# Antibody substitutions against a Chitinophaga lipocalin-like protein

The target is a lipocalin-like domain-containing protein from Chitinophaga: MKQLVVRTFVTCILLAVTKFSYGFNSADTAFKRLITKEWKLSSYEEKGKKFPPAPQHKEDKMIFYQNNEVKSTDGGKVEYGIWKYDADKKTLTVIDNDSLEETVLKVVKLDEAGCILEYQDPQGGILKMYMLPGKVSSLENK

The starting antibody Fv, numbered sequentially along each chain: VH: QVQLVQSGAEVKKPGSSVKVSCKASGGTSNSARDSWVRQAPGQGLEWMGGIYLSDGTTNYAQKFQGRVTITADESTSTAYMELSSLRSEDTAVYYCARRDIKSPLSDFWGQGTLVTVSS VL: DIQMTQSPSSLSASVGDRVTITCRASQSDSSYFNWYQQKPGKAPKLLIYASDLLYSGVPSRFSGSGSGTDFTLTISSLQPEDFATYYCQQASPTGWTFGQGTKVEIK

Structure prediction before any mutation:
């Protein structure tokens, strides 16, 4: 069912297990400036078809901070992590502060108007997450 | 700002037990995890175990399993480490450390508690 | 049991030198790899977390790198206040493991 796919993708971002470590890369300053805000979930895409979030996920969002913290809301549950960007691979990695699990996302698009992140399912599927800017929180000092 | 304050130094006989406390200033945090680390004179850091303050779940290093008990009192934001059947090689400084999942990875360490085990 | 092996066990260097300390984990099953500095009589202080992220207030001459089982702490230009022992640490939900330490002495 489409609702099943929609409701689990944001959770999968924080629960997927990937053994992955970066050397420090002075990540693209432009990326950091653009990503550090609130991003609200707008739609998913799978196999070329877009669909809206399930009702329990319509308020889902991610807030990225300058100090590499990230806070996500997934079906009303608040989760905390850290983020890293690899400019050579164009990947955004999120590490959950509780489970310490990594989720690696391809950055398909990031500009002032939107953010598209792509998750590669180990079973071979590709799920795209379309996010729109929300409230401006990029100025929070941490 | 969180500060961790540990109980004072102790001198113990072999075969006895010691219980070290670690109190966080500024109250309790249900999202915190506390760890206990010891350091014998001139030696490195050795993790002993830890506790999740949210549900009391403990994990112990295998070396200390059966001798160490870690507990916490959420109402006072205080963790305790008790080490039993003390031996001379248990002479060390004992540190508590706290990490909170809601904040950046924190560097909150207690001042250390010297425990001397001598006959 | 995960074991962490640091190299070297000790070193002497001059102010301004580039210092490199390595750490090898016996297993490749954690991405939460940290570096600590400890001065005599003091608690350890976090320098680098998650392999390569600089902790708040730590001077930029410190950096971390590495992946899998091999990790490196680098001090790009050693300062007199960097005299200390350095520890790598791997964290998982069930426990921590420290390396044996590397003592850095200033000539």
């Amino acid at each position: 069912m489409k609702q099943l796919v929609v409701r689990t993708f944001v959770t999968c971002i924080l629960l997927a297990v990937t053994k992955f470590s970066y050397g420090f890369n002075s990540a693209d300053t432009a990326f950091k400036r653009l990503i550090t805000k609130e991003w609200k979930l707008s739609s998913y895409e799978e196999k070329g078809k877009k669909f809206p979030p399930a009702p329990q996920h319509k308020e889902d969002k991610m807030i990225f901070y300058q100090n590499n913290e990230v806070k996500s809301t997934d079906g009303g549950k608040v989760e905390y992590g850290i983020w890293k960007y690899d400019a050579d691979k164009k990947t955004l990695t999120v590490i959950d502060n509780d489970s310490l699990e990594e989720t690696v996302l391809k950055v398909v698009k990031l500009d002032e108007a939107g953010c598209i992140l792509e998750y590669q399912d180990p079973q071979g599927g590709i799920l795209k997450m379309y996010m729109l800017p929300g409230k401006v929180s990029s100025l929070e000092n941490k | 700002q969180v500060q961790l304050v540990q109980s004072g130094a102790e001198v113990k006989k072999p075969g006895s037990s010691v219980k070290v406390s670690c109190k966080a200033s500024g109250g309790t945090s249900n999202s915190a995890r506390d760890s206990w680390v010891r350091q014998a004179p001139g030696q490195g850091l050795e993790w002993m175990g830890g506790i999740y303050l949210s549900d009391g779940t403990t994990n112990y290093a295998q070396k200390f399993q059966g001798r160490v008990t870690i507990t916490a009192d959420e109402s006072t934001s205080t963790a305790y480490m008790e080490l039993s059947s003390l031996r001379s090689e248990d002479t060390a400084v004992y540190y508590c450390a706290r990490r909170d999942i809601k904040s950046p990875l924190s560097d909150f360490w207690g001042q250390g508690t010297l425990v001397t085990v001598s006959s | 049991d995960i074991q962490m092996t640091q190299s070297p066990s000790s070193l002497s260097a001059s102010v301004g030198d580039r210092v490199t300390i390595t750490c090898r984990a016996s297993q490749s099953d954690s991405s939460y790899f940290n570096w600590y500095q400890q001065k005599p009589g003091k608690a350890p202080k976090l320098l680098i977390y998650a392999s390569d992220l600089l902790y708040s207030g730590v001077p930029s001459r410190f950096s971390g790198s590495g992946s899998g089982t091999d990790f490196t702490l680098t001090i790009s230009s050693l300062q007199p206040e960097d005299f200390a022992t350095y520890y790598c640490q791997q964290a998982s939900p069930t426990g921590w493991t420290f390396g044996q330490g590397t003592k850095v002495e200033i000539k």

Every structure and binding outcome here comes from prediction rather than measurement.

## Round 1: light-chain A50S

With light-chain A50S, the antibody is predicted to bind far more loosely, so the parent, the best design so far, stands. Ala50 in CDR-L2 hydrogen-bonds through its backbone to target Lys84, whereas the variant cannot be placed reliably. Serine has the same backbone, which suggests that even an added hydroxyl fits poorly here.

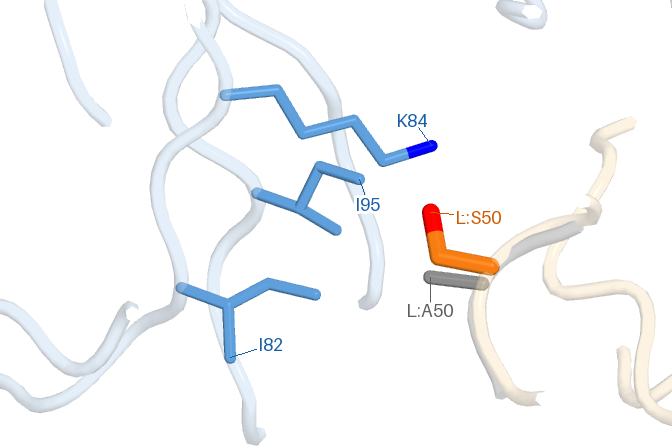
Light-chain A50S overlaid on the parent's pose, with the old side chain gray, the new one orange, and target Ile82, Lys84 and Ile95 blue. Here and below, any dashes link polar atoms that lie close in one sampled model; a bond that most other predictions lack is treated as absent in the text.

## Round 2: light-chain S28P

The light-chain S28P variant's predicted affinity stays about level, and the parent is kept. Ser28 in CDR-L1 only grazes target Lys19, and proline makes no lasting contact, so little seems to be at stake.

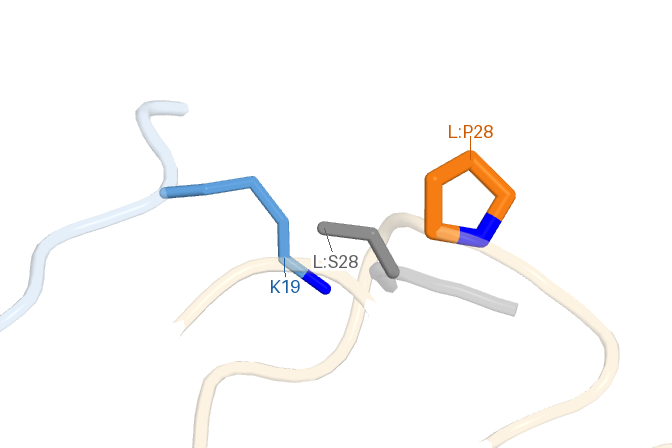
Light-chain S28P beside target Lys19.

## Round 3: light-chain D52Y

For light-chain D52Y, we would expect much weaker binding than the parent's. Asp52 in CDR-L2 forms a salt bridge with target Lys84 and rests against target Tyr22, while the variant has no dependable binding mode. The charge is lost, but accommodating a bulky ring may be the greater problem. Aspartate stays.

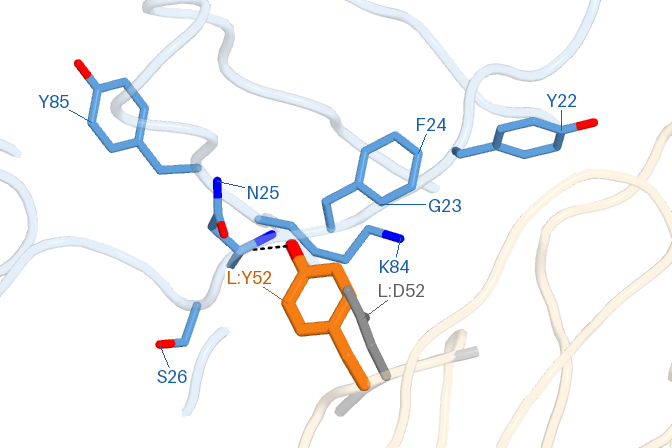
Light-chain D52Y with target Tyr22, Lys84 and their neighbours.

## Round 4: light-chain A50R

Light-chain A50R loosens modelled binding greatly and is dropped. The parent's backbone hydrogen bond to target Lys84 gives way to a complex too uncertain to interpret. With both serine and arginine faring badly, the site probably suits only a small, nonpolar side chain.

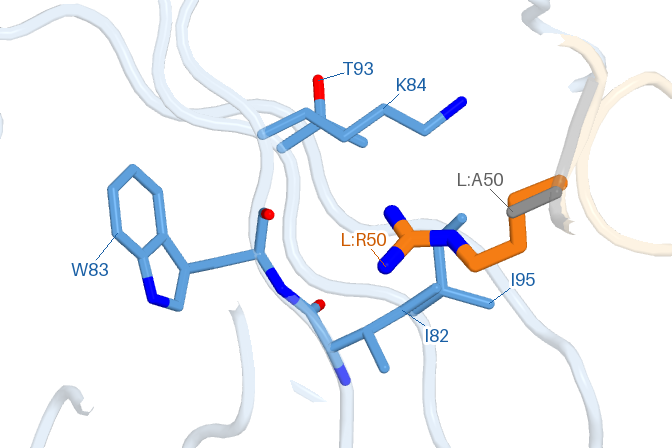
Light-chain A50R overlaid on the parent's pose, near target Ile82, Lys84 and Ile95.

## Round 5: light-chain Y32A

The light-chain Y32A variant's computed affinity sinks far below the parent's. Tyr32 in CDR-L1 lies against target Ile82 and Leu100, and the alanine variant finds no convincing placement. A methyl group is presumably too short to cover this hydrophobic patch, and the parent stands.

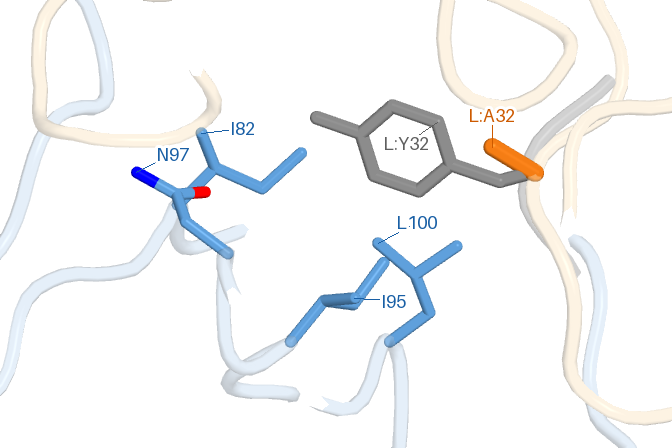
Light-chain Y32A overlaid on the parent's pose, with target Ile82, Ile95, Asn97 and Leu100.

## Round 6: heavy-chain Y52K

For heavy-chain Y52K, we would expect stronger binding, and this variant becomes the parent. Tyr52 in CDR-H2 has no stable partner, but lysine forms a salt bridge with target Asp98. The new charge pair appears to outweigh a lost contact between light-chain Ser67 and target Ser21.

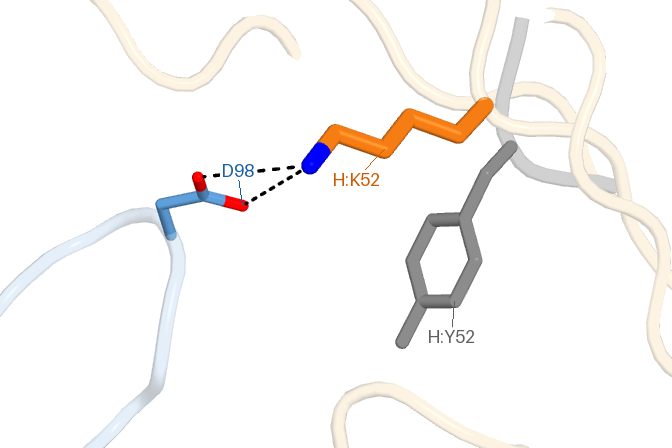
Heavy-chain Y52K beside target Asp98.

## Round 7: heavy-chain L105I

With heavy-chain L105I, the antibody is predicted to bind much like the parent, which is retained. Leu105 in CDR-H3 sits against target Asn67, while isoleucine merely brushes target Asn67, Glu69 and Lys142. Neither aliphatic side chain can hydrogen-bond to these polar neighbours, which may explain the indifference.

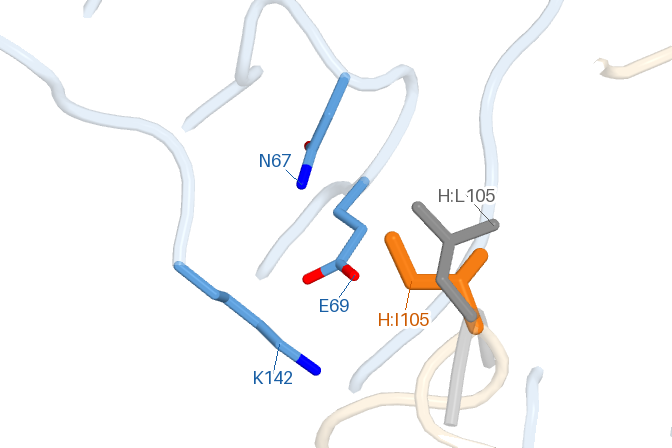
Heavy-chain L105I with target Asn67, Glu69 and Lys142.

## Round 8: heavy-chain K52G

The heavy-chain K52G variant's predicted affinity falls below the parent's, so lysine stays. Glycine gives up the salt bridge to target Asp98. Heavy-chain Arg33 also loses its hydrogen bond to that residue's backbone, and light-chain Pro93 leaves target Ser99. A new bond from heavy-chain Arg99 to the backbone of target Asn97 apparently cannot compensate, supporting the value of the charge pair.

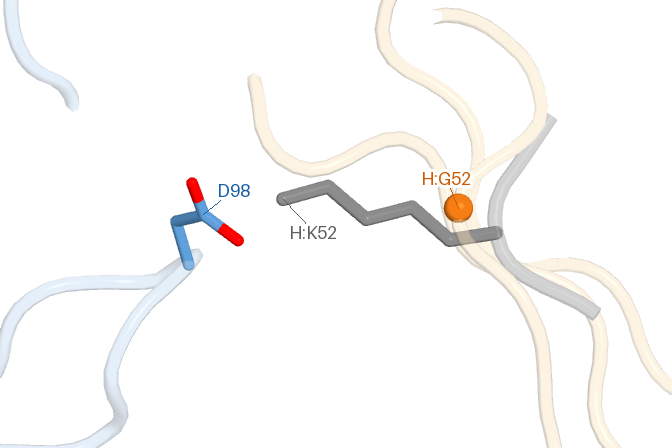
Heavy-chain K52G beside target Asp98.

## Round 9: light-chain Y49R

For light-chain Y49R, binding is expected to be weaker, and the parent stands. Framework Tyr49 leans on target Ile82, whereas arginine hydrogen-bonds to the backbone of target Asn67. That polar link seems a poor exchange for a ring covering a hydrophobic side chain.

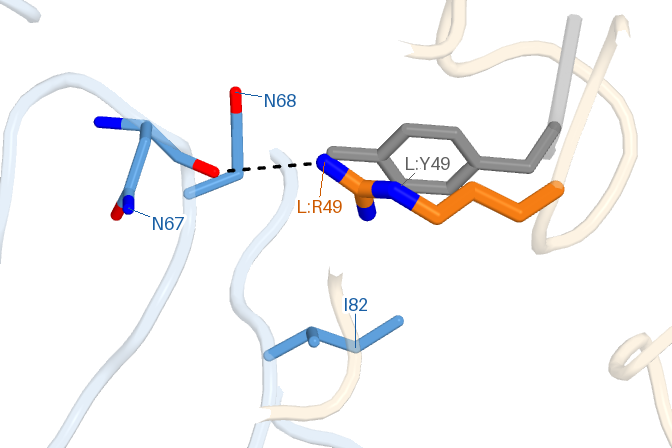
Light-chain Y49R with target Asn67, Asn68 and Ile82.

## Round 10: heavy-chain I101L

Heavy-chain I101L leaves modelled binding about the same and is not adopted. At this CDR-H3 position, both isomers contact target Asp98 and hydrogen-bond through their backbone to target Asn97. Isoleucine's additional packing against Asn97 appears dispensable.

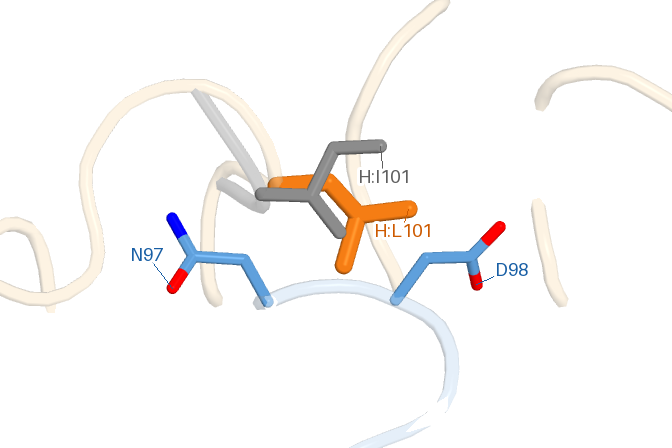
Heavy-chain I101L with target Asn97 and Asp98.

## Round 11: heavy-chain P104V

The heavy-chain P104V variant's computed affinity rises above the parent's, and valine is carried forward. Pro104 in CDR-H3 touches target Glu69, Ile82 and Asn97. Valine keeps the first two contacts and adds a backbone hydrogen bond to Glu69, plausibly because it has the amide hydrogen that proline lacks.

The gain comes despite losses elsewhere. Heavy-chain Arg33 and light-chain Ser31 lose hydrogen bonds to target Asp98 and Glu102, respectively, and heavy-chain Leu105 eases away from target Asn67.

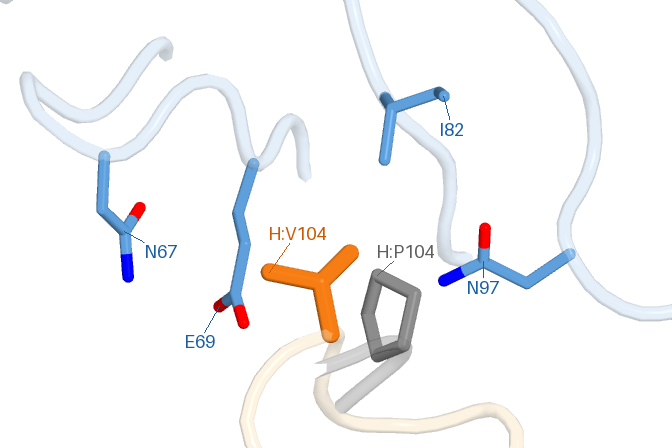
Heavy-chain P104V with target Asn67, Glu69, Ile82 and Asn97.

## Round 12: light-chain Y49Q

For light-chain Y49Q, we would expect weaker binding, so tyrosine is kept. Glutamine loses the contact with target Ile82 and finds no steady replacement, while heavy-chain Val104 stops packing against target Glu69. Light-chain Tyr32 gains a hydrogen bond to target Asn97 and light-chain Pro93 meets target Leu100, but the ring over Ile82 again seems to matter more.

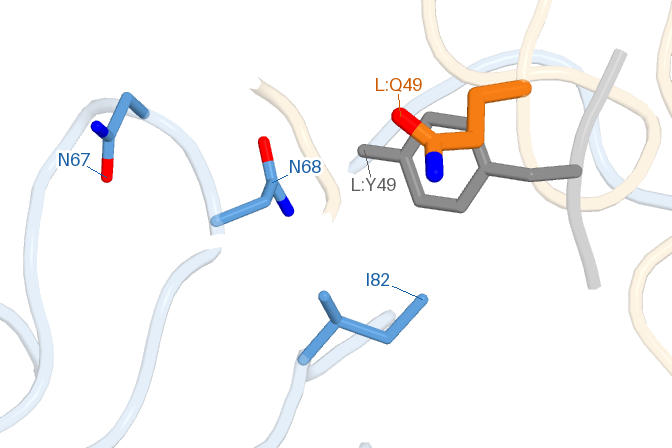
Light-chain Y49Q with target Asn67, Asn68 and Ile82.

## Round 13: light-chain A91Y

With light-chain A91Y, the antibody is predicted to bind about as tightly as the parent, which stays. Ala91 in CDR-L3 scarcely reaches target Leu100. Tyrosine settles against it, as does light-chain Pro93, so the contacts alone do not explain the lack of benefit.

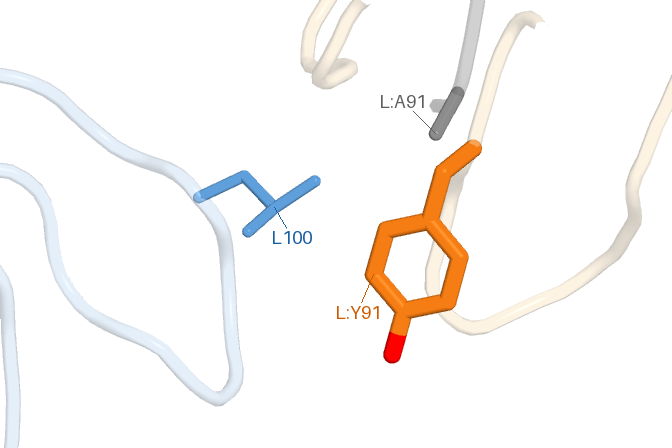
Light-chain A91Y beside target Leu100.

## Round 14: heavy-chain L105Y and D107F, light-chain Y32R

With heavy-chain L105Y and D107F plus light-chain Y32R, predicted affinity climbs, and all three enter the parent. Where heavy-chain Leu105 only skims target Asn67 and Glu69, tyrosine lies against both and hydrogen-bonds to the Asn67 backbone. Heavy-chain position 107, also in CDR-H3, has no persistent target contact before or after. Light-chain Arg32 preserves tyrosine's packing against target Ile95 and Leu100, presumably through its long aliphatic stem, and adds a hydrogen bond to the Leu100 backbone.

The antibody also shifts on the target. Heavy-chain Arg99 bonds to the backbones of target Asn97 and Asp98, light-chain Pro93 leaves target Ser99, and light-chain Asp29 approaches the like-charged target Glu102. The added hydrogen bonds may explain the gain, but no single substitution can be credited.

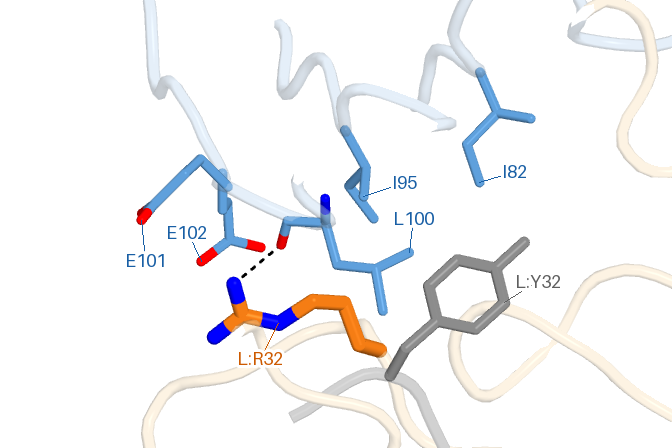
Light-chain Y32R with target Ile82, Ile95, Leu100, Glu101 and Glu102.

## Round 15: light-chain S30A, D52G and L53I

For light-chain S30A, D52G and L53I together, we would expect binding on par with the parent's, and none is kept. Ala30 in CDR-L1 rests against target Glu102, which serine hardly reaches. In CDR-L2, Ile53 retains leucine's contact with target Asn68. Target Lys84, however, loses its hydrogen bond, salt bridge and packing with light-chain positions 51, 52 and 53, respectively.

Unless the other substitutions mask a cost, the salt bridge is dispensable, which points to bulk as the trouble with D52Y.

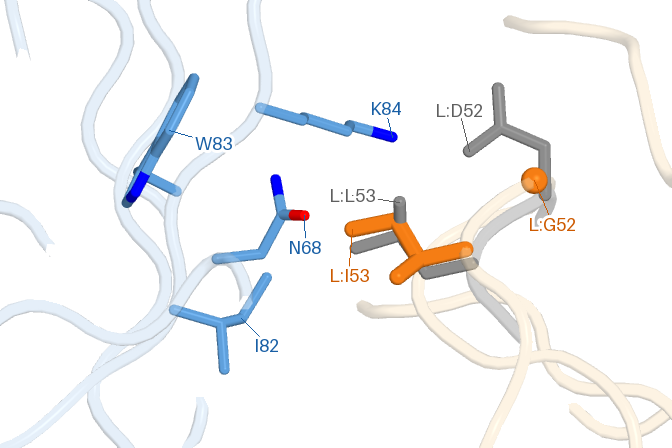
Light-chain L53I and D52G with target Asn68, Ile82, Trp83 and Lys84.

## Round 16: heavy-chain V104P and Y105K, light-chain A91L

Heavy-chain V104P and Y105K with light-chain A91L loosen modelled binding, and the parent stands. Proline forfeits the backbone hydrogen bond to target Glu69. Lysine only grazes target Asn67 and Glu69, losing tyrosine's hydrogen bond, while leucine gains packing against target Leu100.

Heavy-chain Ser103 also loses its bond to target Glu69, light-chain Arg32 switches its bond from target Leu100 to Asn97, and light-chain Asp29 parts from target Glu102. The eroded CDR-H3 network is a likely cause, consistent with round 11, though the individual effects are not separated.

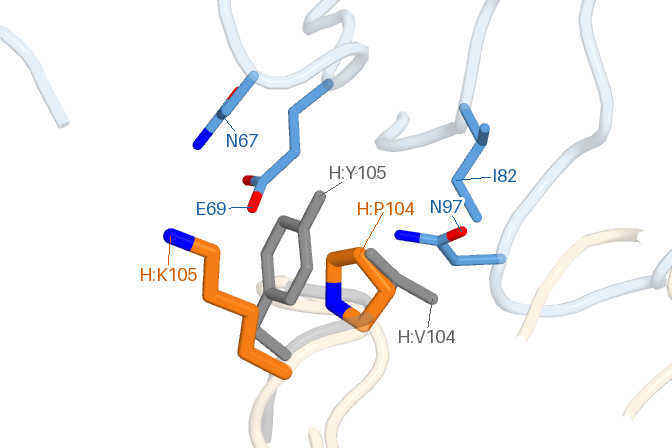
Heavy-chain V104P and Y105K with target Asn67, Glu69, Ile82 and Asn97.

## Round 17: heavy-chain K102T and Y105R, light-chain P93K

With heavy-chain K102T and Y105R plus light-chain P93K, computed affinity drops below the parent's, and the set is discarded. In CDR-H3, Thr102 keeps lysine's contact with target Tyr80, but Arg105 loses tyrosine's hydrogen bond and just brushes target Asn67 and Glu69. In CDR-L3, Lys93 gives up proline's contact with target Leu100 and adds a salt bridge to target Glu101.

Heavy-chain Val104 loses its backbone bond to target Glu69, and light-chain Arg32 leaves target Ile95. Together, these losses seem to outweigh the new charge pair.

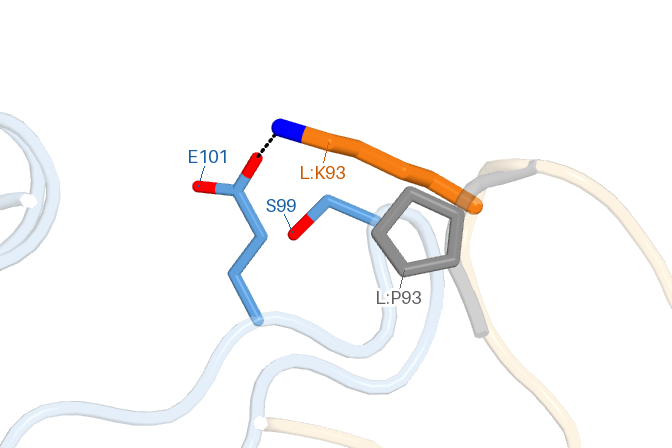
Light-chain P93K with target Ser99 and Glu101, the parent overlaid on the variant's pose.

## The resulting design

The best design comes from round 14 and is predicted to bind far more tightly than the starting antibody. It carries heavy-chain Y52K, P104V, L105Y and D107F, and light-chain Y32R.

Its sequence: VH: QVQLVQSGAEVKKPGSSVKVSCKASGGTSNSARDSWVRQAPGQGLEWMGGIKLSDGTTNYAQKFQGRVTITADESTSTAYMELSSLRSEDTAVYYCARRDIKSVYSFFWGQGTLVTVSS VL: DIQMTQSPSSLSASVGDRVTITCRASQSDSSRFNWYQQKPGKAPKLLIYASDLLYSGVPSRFSGSGSGTDFTLTISSLQPEDFATYYCQQASPTGWTFGQGTKVEIK

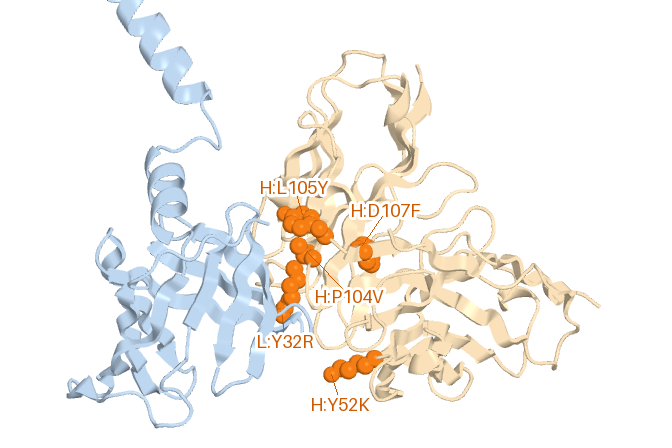
The whole final complex, with the target pale blue, the antibody pale orange and the substituted side chains as orange spheres.

## What this target wants

On the heavy chain, the predictions favor positive side chains around target Asp98, where Arg33 and Lys52 form salt bridges and Arg99 bonds to the backbone. They also favor a hydrogen-bonded CDR-H3, with isoleucine or leucine at 101 facing target Asn97, and Ser103 and Val104 facing target Glu69. Heavy-chain Tyr105 extends this network to target Asn67, though its support comes only from combined substitutions.

On the light chain, they favor a small Ala50 beside target Lys84, an aromatic Tyr49 over target Ile82, and a side chain at 32 long enough to cover target Ile95 and Leu100, such as tyrosine or arginine.

They disfavor enlarging light-chain Ala50, tyrosine at light-chain 52, alanine at light-chain 32, and flexible polar replacements for light-chain Tyr49. On the heavy chain, they disfavor removing the lysine at 52, proline at 104 and, less certainly, basic residues at 105.